Student: The target is succinate dehydrogenase assembly factor 2 from Roseobacteraceae: MTNVSDNEARLKRARMRSMRRGIKEMDLILVAYCEARLTTMDPATLTQYESLLNENDQDLYQWVSGQAEAPETLQTMVADIRSVALLATGGVGLRG

The starting nanobody, numbered sequentially along its chain, is: EVQLVESGGGLVQAGGSLRLSCVASGIPSSSIFMAWYRQPPGNERDWVATILGDLTKYADSVKGRFTVSRDNAKNTLYLQMNSLEPEDTATYYCWDYRYEIWGQGTLVTVSS

Tutor: All structures and outcomes here are computed predictions, with nothing measured by experiment.

Student: What happens in the first round, with D54G in the binder's CDR2?

Tutor: It is a predicted loss, so the starting sequence remains the working design. D54 forms a salt bridge with target R82. Glycine makes a backbone hydrogen bond with target S65 instead, which apparently does not make up for the missing charge pair.

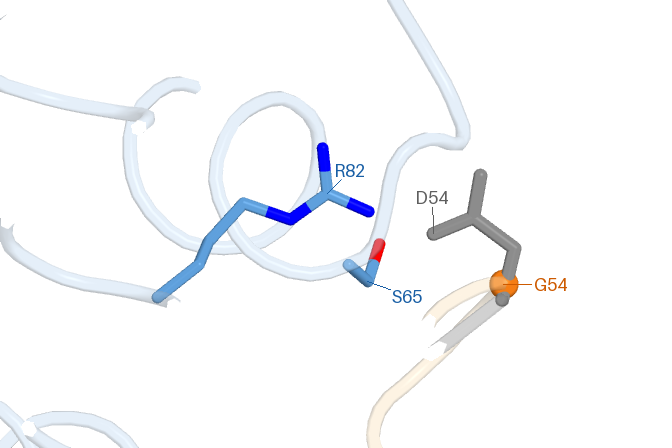
D54G near target S65 and R82, with the old side chain gray, the new one orange and target residues blue. These views use one predicted model apiece and draw its polar contacts as dashes; only those that persist from model to model count as bonds in the text.

Student: What about F33I in CDR1 with Y97R in CDR3?

Tutor: Predicted binding is essentially unchanged, and neither is kept. Isoleucine preserves the phenylalanine's contacts with target I29 and T89, while arginine rests against target L28, which the tyrosine only grazes. Binder R98 loses its salt bridge to target E25, so the changes may offset each other.

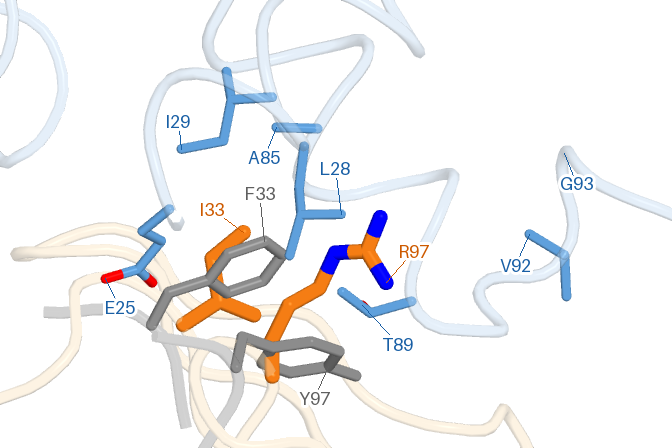
F33I and Y97R with target E25, L28, I29 and T89.

Student: And L52D, in CDR2?

Tutor: That variant is predicted to bind far more weakly and is dropped. L52 lies against target L86, and with aspartate there is no reliable model of the complex. The likely reason is the cost of burying a charge against a hydrophobic surface.

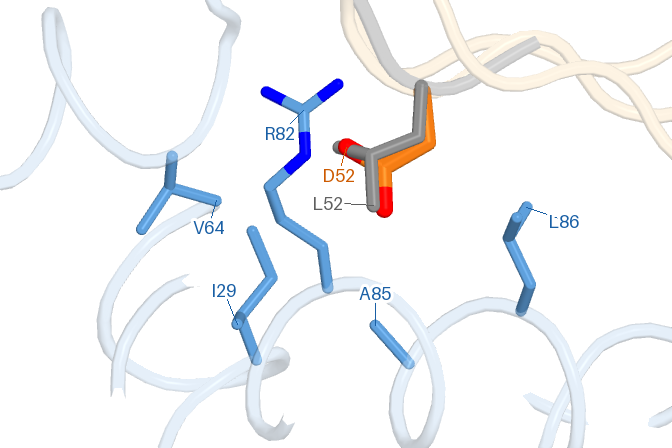
L52D laid onto the earlier pose, with target I29, V64 and L86.

Student: How do I32R, F33D, G53M and K57R fare together?

Tutor: They bring a large predicted loss and are discarded. In the working design, I32 touches target Y61 and S65, F33 covers target E25, I29 and T89, G53 skims target S65, and K57 meets target L86. The variant has no dependable placement. Putting charges at hydrophobic CDR1 contacts could hurt, but no swap can be singled out.

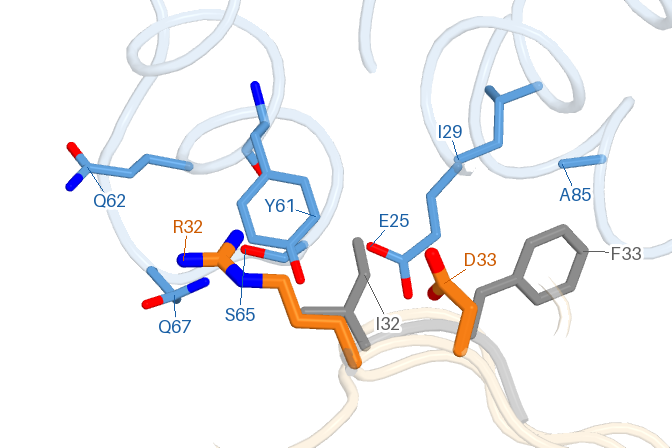
F33D and I32R laid onto the earlier pose, with target E25, I29, Y61 and S65.

Student: What does S31K in CDR1 do alongside L55F in CDR2?

Tutor: The pair gives a predicted gain and enters the working design. Where serine hardly reaches the target, lysine lies along its I23, E25 and Y61 and hydrogen-bonds to its Q58. Phenylalanine keeps the leucine's contacts with target R82 and L86 and extends over target S65 and G66. Both larger side chains cover more surface, so either could contribute.

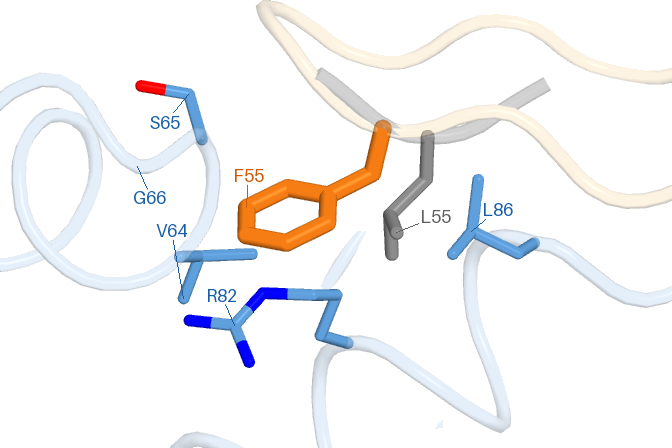
L55F with target S65, G66, R82 and L86.

Student: What comes of I32L?

Tutor: There is no real predicted change, so isoleucine stays. Its backbone hydrogen bond to target Y61 disappears, and leucine only brushes that residue. Binder K31 picks up a backbone bond to the same tyrosine, which may compensate.

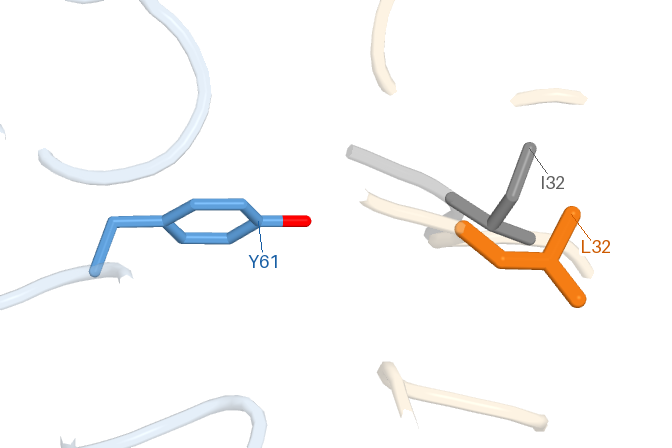
I32L beside target Y61.

Student: And Y99N, in CDR3?

Tutor: This design is predicted to bind more tightly, and the swap is carried forward. Neither tyrosine nor asparagine has a steady contact with the target, but neighboring binder R98 gains a salt bridge to target E25. The effect may be indirect, through the shape of the loop, and the contacts do not settle it.

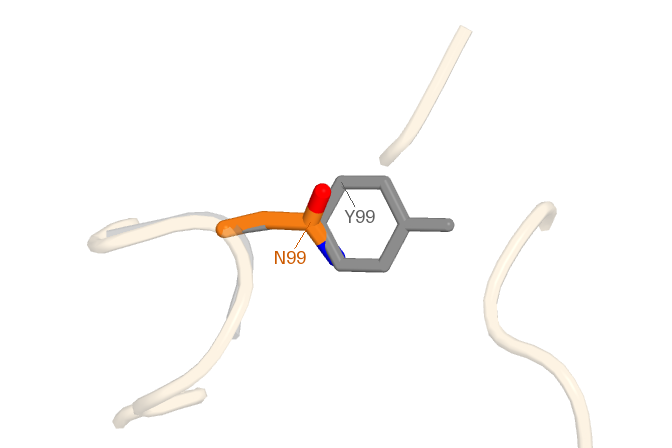
Y99N, with no target residue close enough to be drawn.

Student: Suppose we combine F33I, T50V, G53K and F55W.

Tutor: The predicted loss is large, and none is kept. In the working design, F33 touches target I29 and A85, T50 hydrogen-bonds to the backbone of target L86, and G53 and F55 sit by target S65. Valine cannot make the threonine's bond, and lysine and tryptophan may crowd CDR2. With no trustworthy pose, those remain guesses.

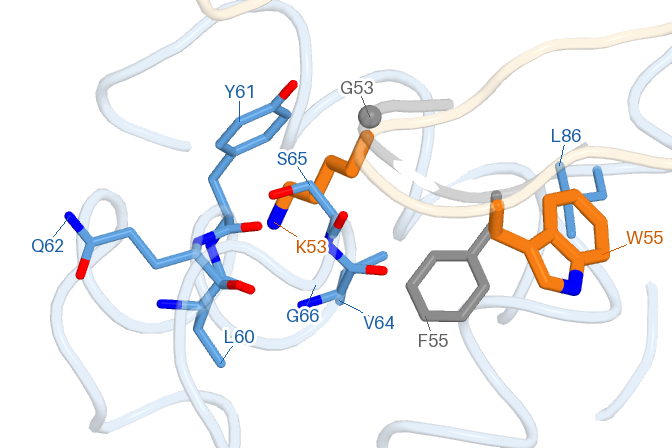
F55W and G53K laid onto the earlier pose, with target Y61, V64, S65 and G66.

Student: What about I32L together with F55L?

Tutor: Predicted binding is much weaker, so the working design stands. L32 gives up the backbone bond to target Y61, while L55 reaches the same target residues as phenylalanine. Elsewhere, binder Y37 and Y97 lose hydrogen bonds to the backbone of target G90 and A88, respectively. Since I32L alone is neutral in a nearly identical design, suspicion falls on F55L, whose smaller side chain may fill the site less well.

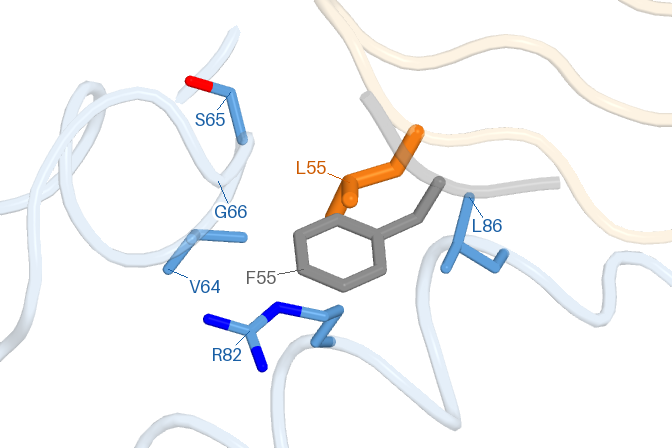
F55L with target S65, G66, R82 and L86.

Student: How does the set L52S, D54T, K57P and Y97S do?

Tutor: It gives a large predicted loss and is set aside. These swaps replace residues that touch target I29, S65, L86, L87 and A88, and no convincing complex emerges. The serines remove hydrophobic bulk and proline restricts the backbone, but their effects cannot be separated.

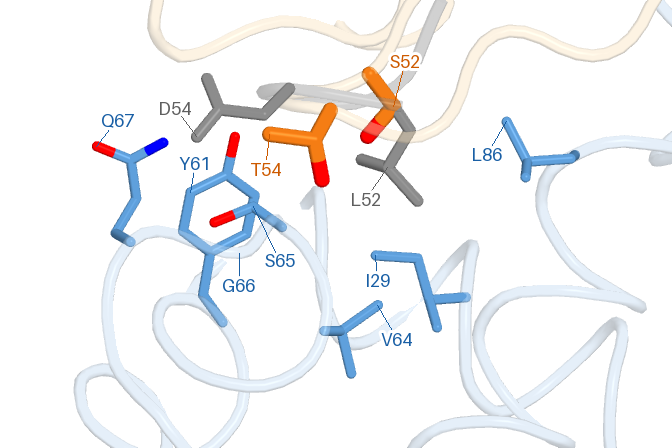
L52S and D54T laid onto the earlier pose, with target I29, S65 and Q67.

Student: And K57M in CDR2 with E100G in CDR3?

Tutor: That pair is predicted to bind far more weakly and is not adopted. Methionine lies against target L86 and L87 just as lysine does, and glycine gives up only a faint contact with target L28. However, the pose shifts, separating binder F33 from target I29 and binder Y37 from target G90. Glycine may loosen CDR3, though the local contacts explain little.

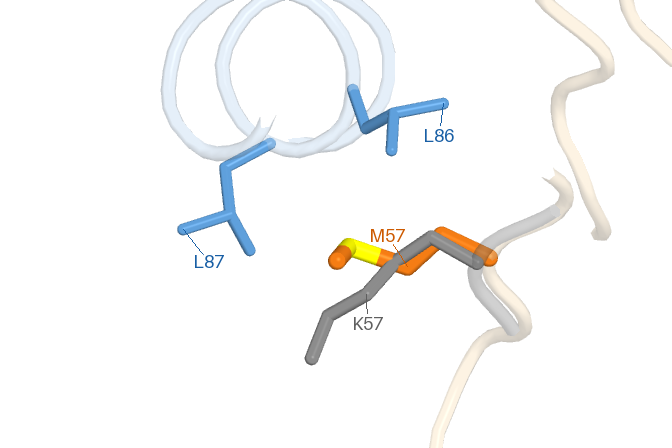
K57M with target L86 and L87.

Student: What if K57M comes with T56I?

Tutor: The result is a large predicted loss, leaving the working design as it is. Binder T56 only skirts target L86, while K57 rests on target L86 and L87. The variant cannot be placed with confidence, so contacts offer no explanation.

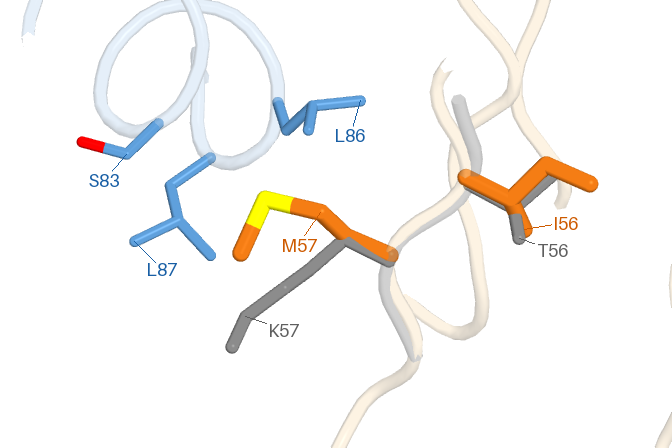
K57M and T56I laid onto the earlier pose, with target S83, L86 and L87.

Student: What do L52Y and F55P do?

Tutor: Predicted binding falls sharply, and both are dropped. L52 nestles against target I29, and F55 spans target S65, G66, R82 and L86. Tyrosine may be too bulky, while proline removes the aromatic ring and constrains the loop, but there is no reliable structure to check either idea.

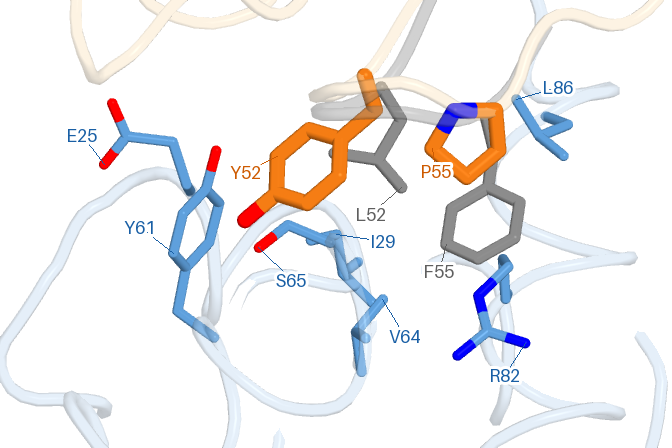
L52Y and F55P laid onto the earlier pose, with target I29, S65, R82 and L86.

Student: How about S30L, I32L, K57M and Y97F?

Tutor: Together they give a predicted gain, and all join the working design. The pose shifts, and L32 now lies against target Y61 and Q67. F97 trades the tyrosine's hydrogen bond to the backbone of target A88 for contact with target L28 and T89, a good setting for a nonpolar ring. M57 keeps target L86 and L87, while L30 has no steady partner. Binder F33 and W47 also gain contacts, although K31 loses some. The benefit may come from the new fit as a whole.

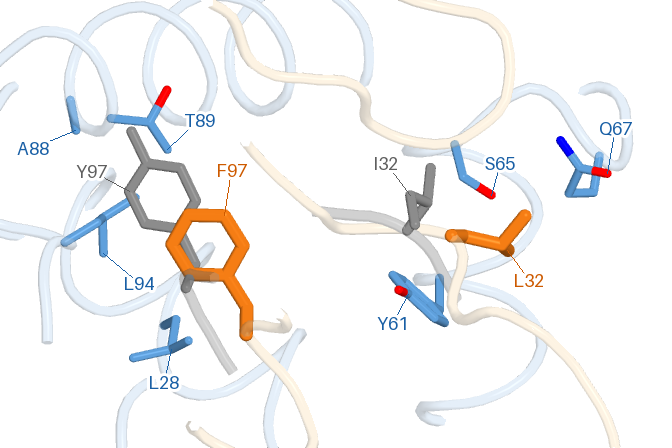
Y97F and I32L with target L28, Y61, Q67, A88 and T89.

Student: What is the effect of R98G, in CDR3?

Tutor: Predicted binding stays about level, and arginine is retained. Glycine loses the salt bridge to target E25, and binder D96 ends up near that like charge. The contacts do not explain why this costs so little, but the bridge seems dispensable in this design.

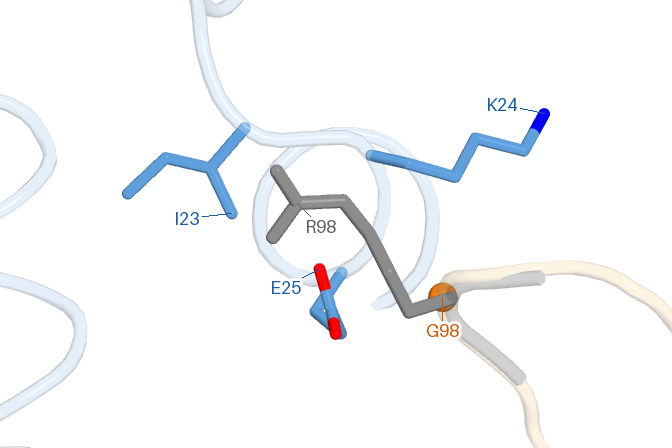
R98G with target I23, K24 and E25.

Student: And K31R, L32I, L52M and F55Y?

Tutor: Though conservative, they bring a large predicted loss and are discarded. R31, like lysine, hardly meets target E25, and I32 keeps target Y61 but loses target Q67. M52 reaches further, to target V64, R82 and L86, while Y55 has the same partners as phenylalanine. Binder T50 loses target L86, and binder D54 loses its hydrogen bond to target Q67. Extra reach may come at the expense of neighboring contacts.

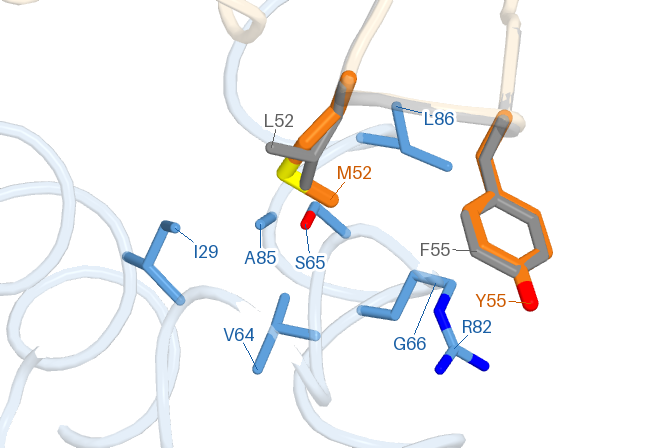
L52M and F55Y with target I29, V64, S65, R82 and L86.

Student: What happens with L52D, D54W, F55W and F97L?

Tutor: The variant is predicted to bind much more weakly and is not kept. No credible pose is found. L52D, already damaging alone, puts a charge where leucine meets target I29 and S65. The other swaps disturb D54's bond to target Q67, F55's seat by target G66 and R82, and F97's contact with target L28, and may add to the damage.

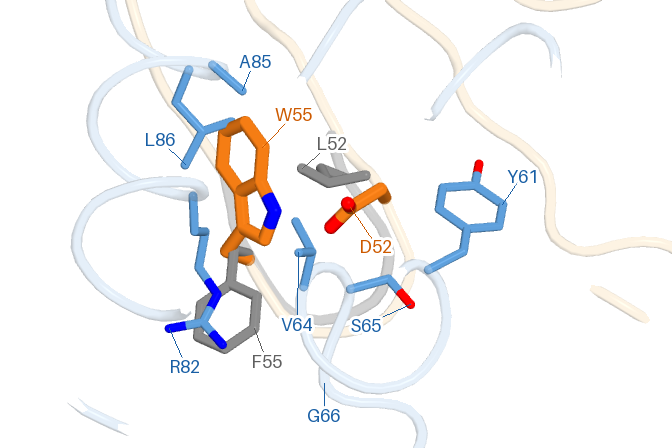
F55W and L52D laid onto the earlier pose, with target V64, S65, R82 and L86.

Student: What about M57F with F97M?

Tutor: A large predicted loss follows, so the working design holds. F57 still touches target L86 and L87, but M97 keeps only target T89 and loses target L28. Binder L52 also leaves target I29, and binder E100 loses its salt bridge to target K24. The ring may bridge L28 and T89 better than a flexible chain, though M57F could share the blame.

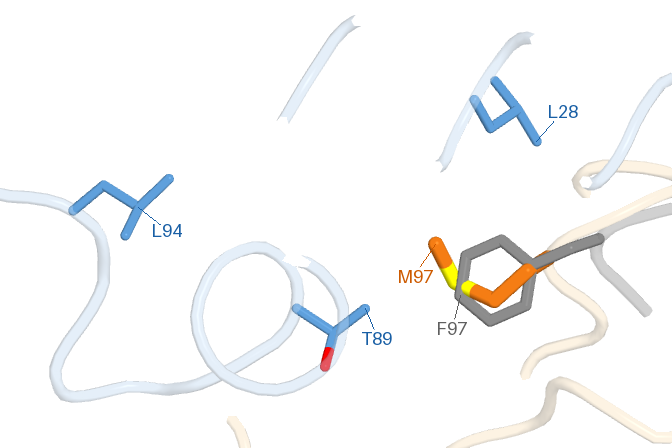
F97M with target L28, T89 and L94.

Student: And L32P with F55T?

Tutor: They are predicted to weaken binding greatly, and neither is adopted. Proline keeps target Y61 but exchanges target Q67 for S65. Threonine touches target R82 and L86 without covering target S65 and G66 as the ring does. Binder D54 loses its hydrogen bonds to target S65 and Q67, suggesting that CDR2 sits less snugly.

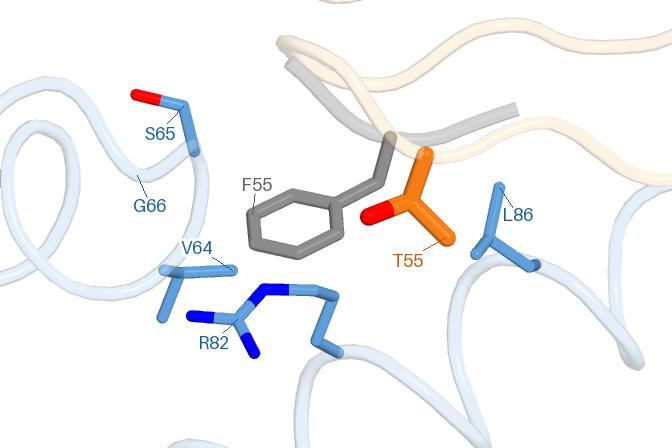
F55T with target S65, G66, R82 and L86.

Student: Which design comes out best overall?

Tutor: The one carrying S30L, S31K, I32L, L55F, K57M, Y97F and Y99N. It has a confidently modelled interface and is predicted to bind far more tightly than the start: EVQLVESGGGLVQAGGSLRLSCVASGIPSLKLFMAWYRQPPGNERDWVATILGDFTMYADSVKGRFTVSRDNAKNTLYLQMNSLEPEDTATYYCWDFRNEIWGQGTLVTVSS

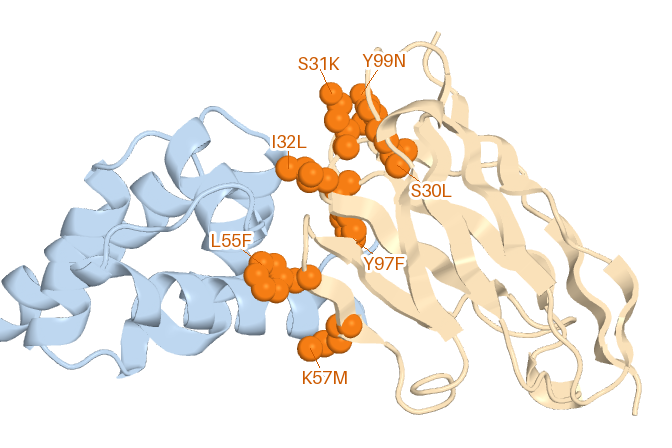
The final complex, with the target pale blue, the binder pale orange and side chains that differ from the start as orange spheres.

Student: So what does this target want from a binder?

Tutor: The predictions favor well-fitted hydrophobic side chains over its helices. Binder F33 and L52 meet target I29, F97 spans target L28 and T89, and M57 covers target L86 and L87. Framework W47 and CDR2's T50 also meet target T89, the threonine adding a hydrogen bond. On the other side, binder L32 lies against target Y61 and Q67, and F55 covers target S65, G66 and R82.

Among polar residues, they favor aspartate over glycine at binder position 54, where it ends up hydrogen-bonded to target S65 and Q67. Binder E100 and R98 pair with target K24 and E25, although the arginine appears optional. Away from direct contact, asparagine is preferred to tyrosine at binder position 99.

The clearest thing to avoid is aspartate at binder position 52. Every variant replacing L52 or F55 is a large predicted loss, as is every one adding proline, though nearly all involve several swaps. The predictions therefore favor keeping that leucine and phenylalanine, and judging other swaps by the fit of the whole interface, since K57M appears in both losses and a gain.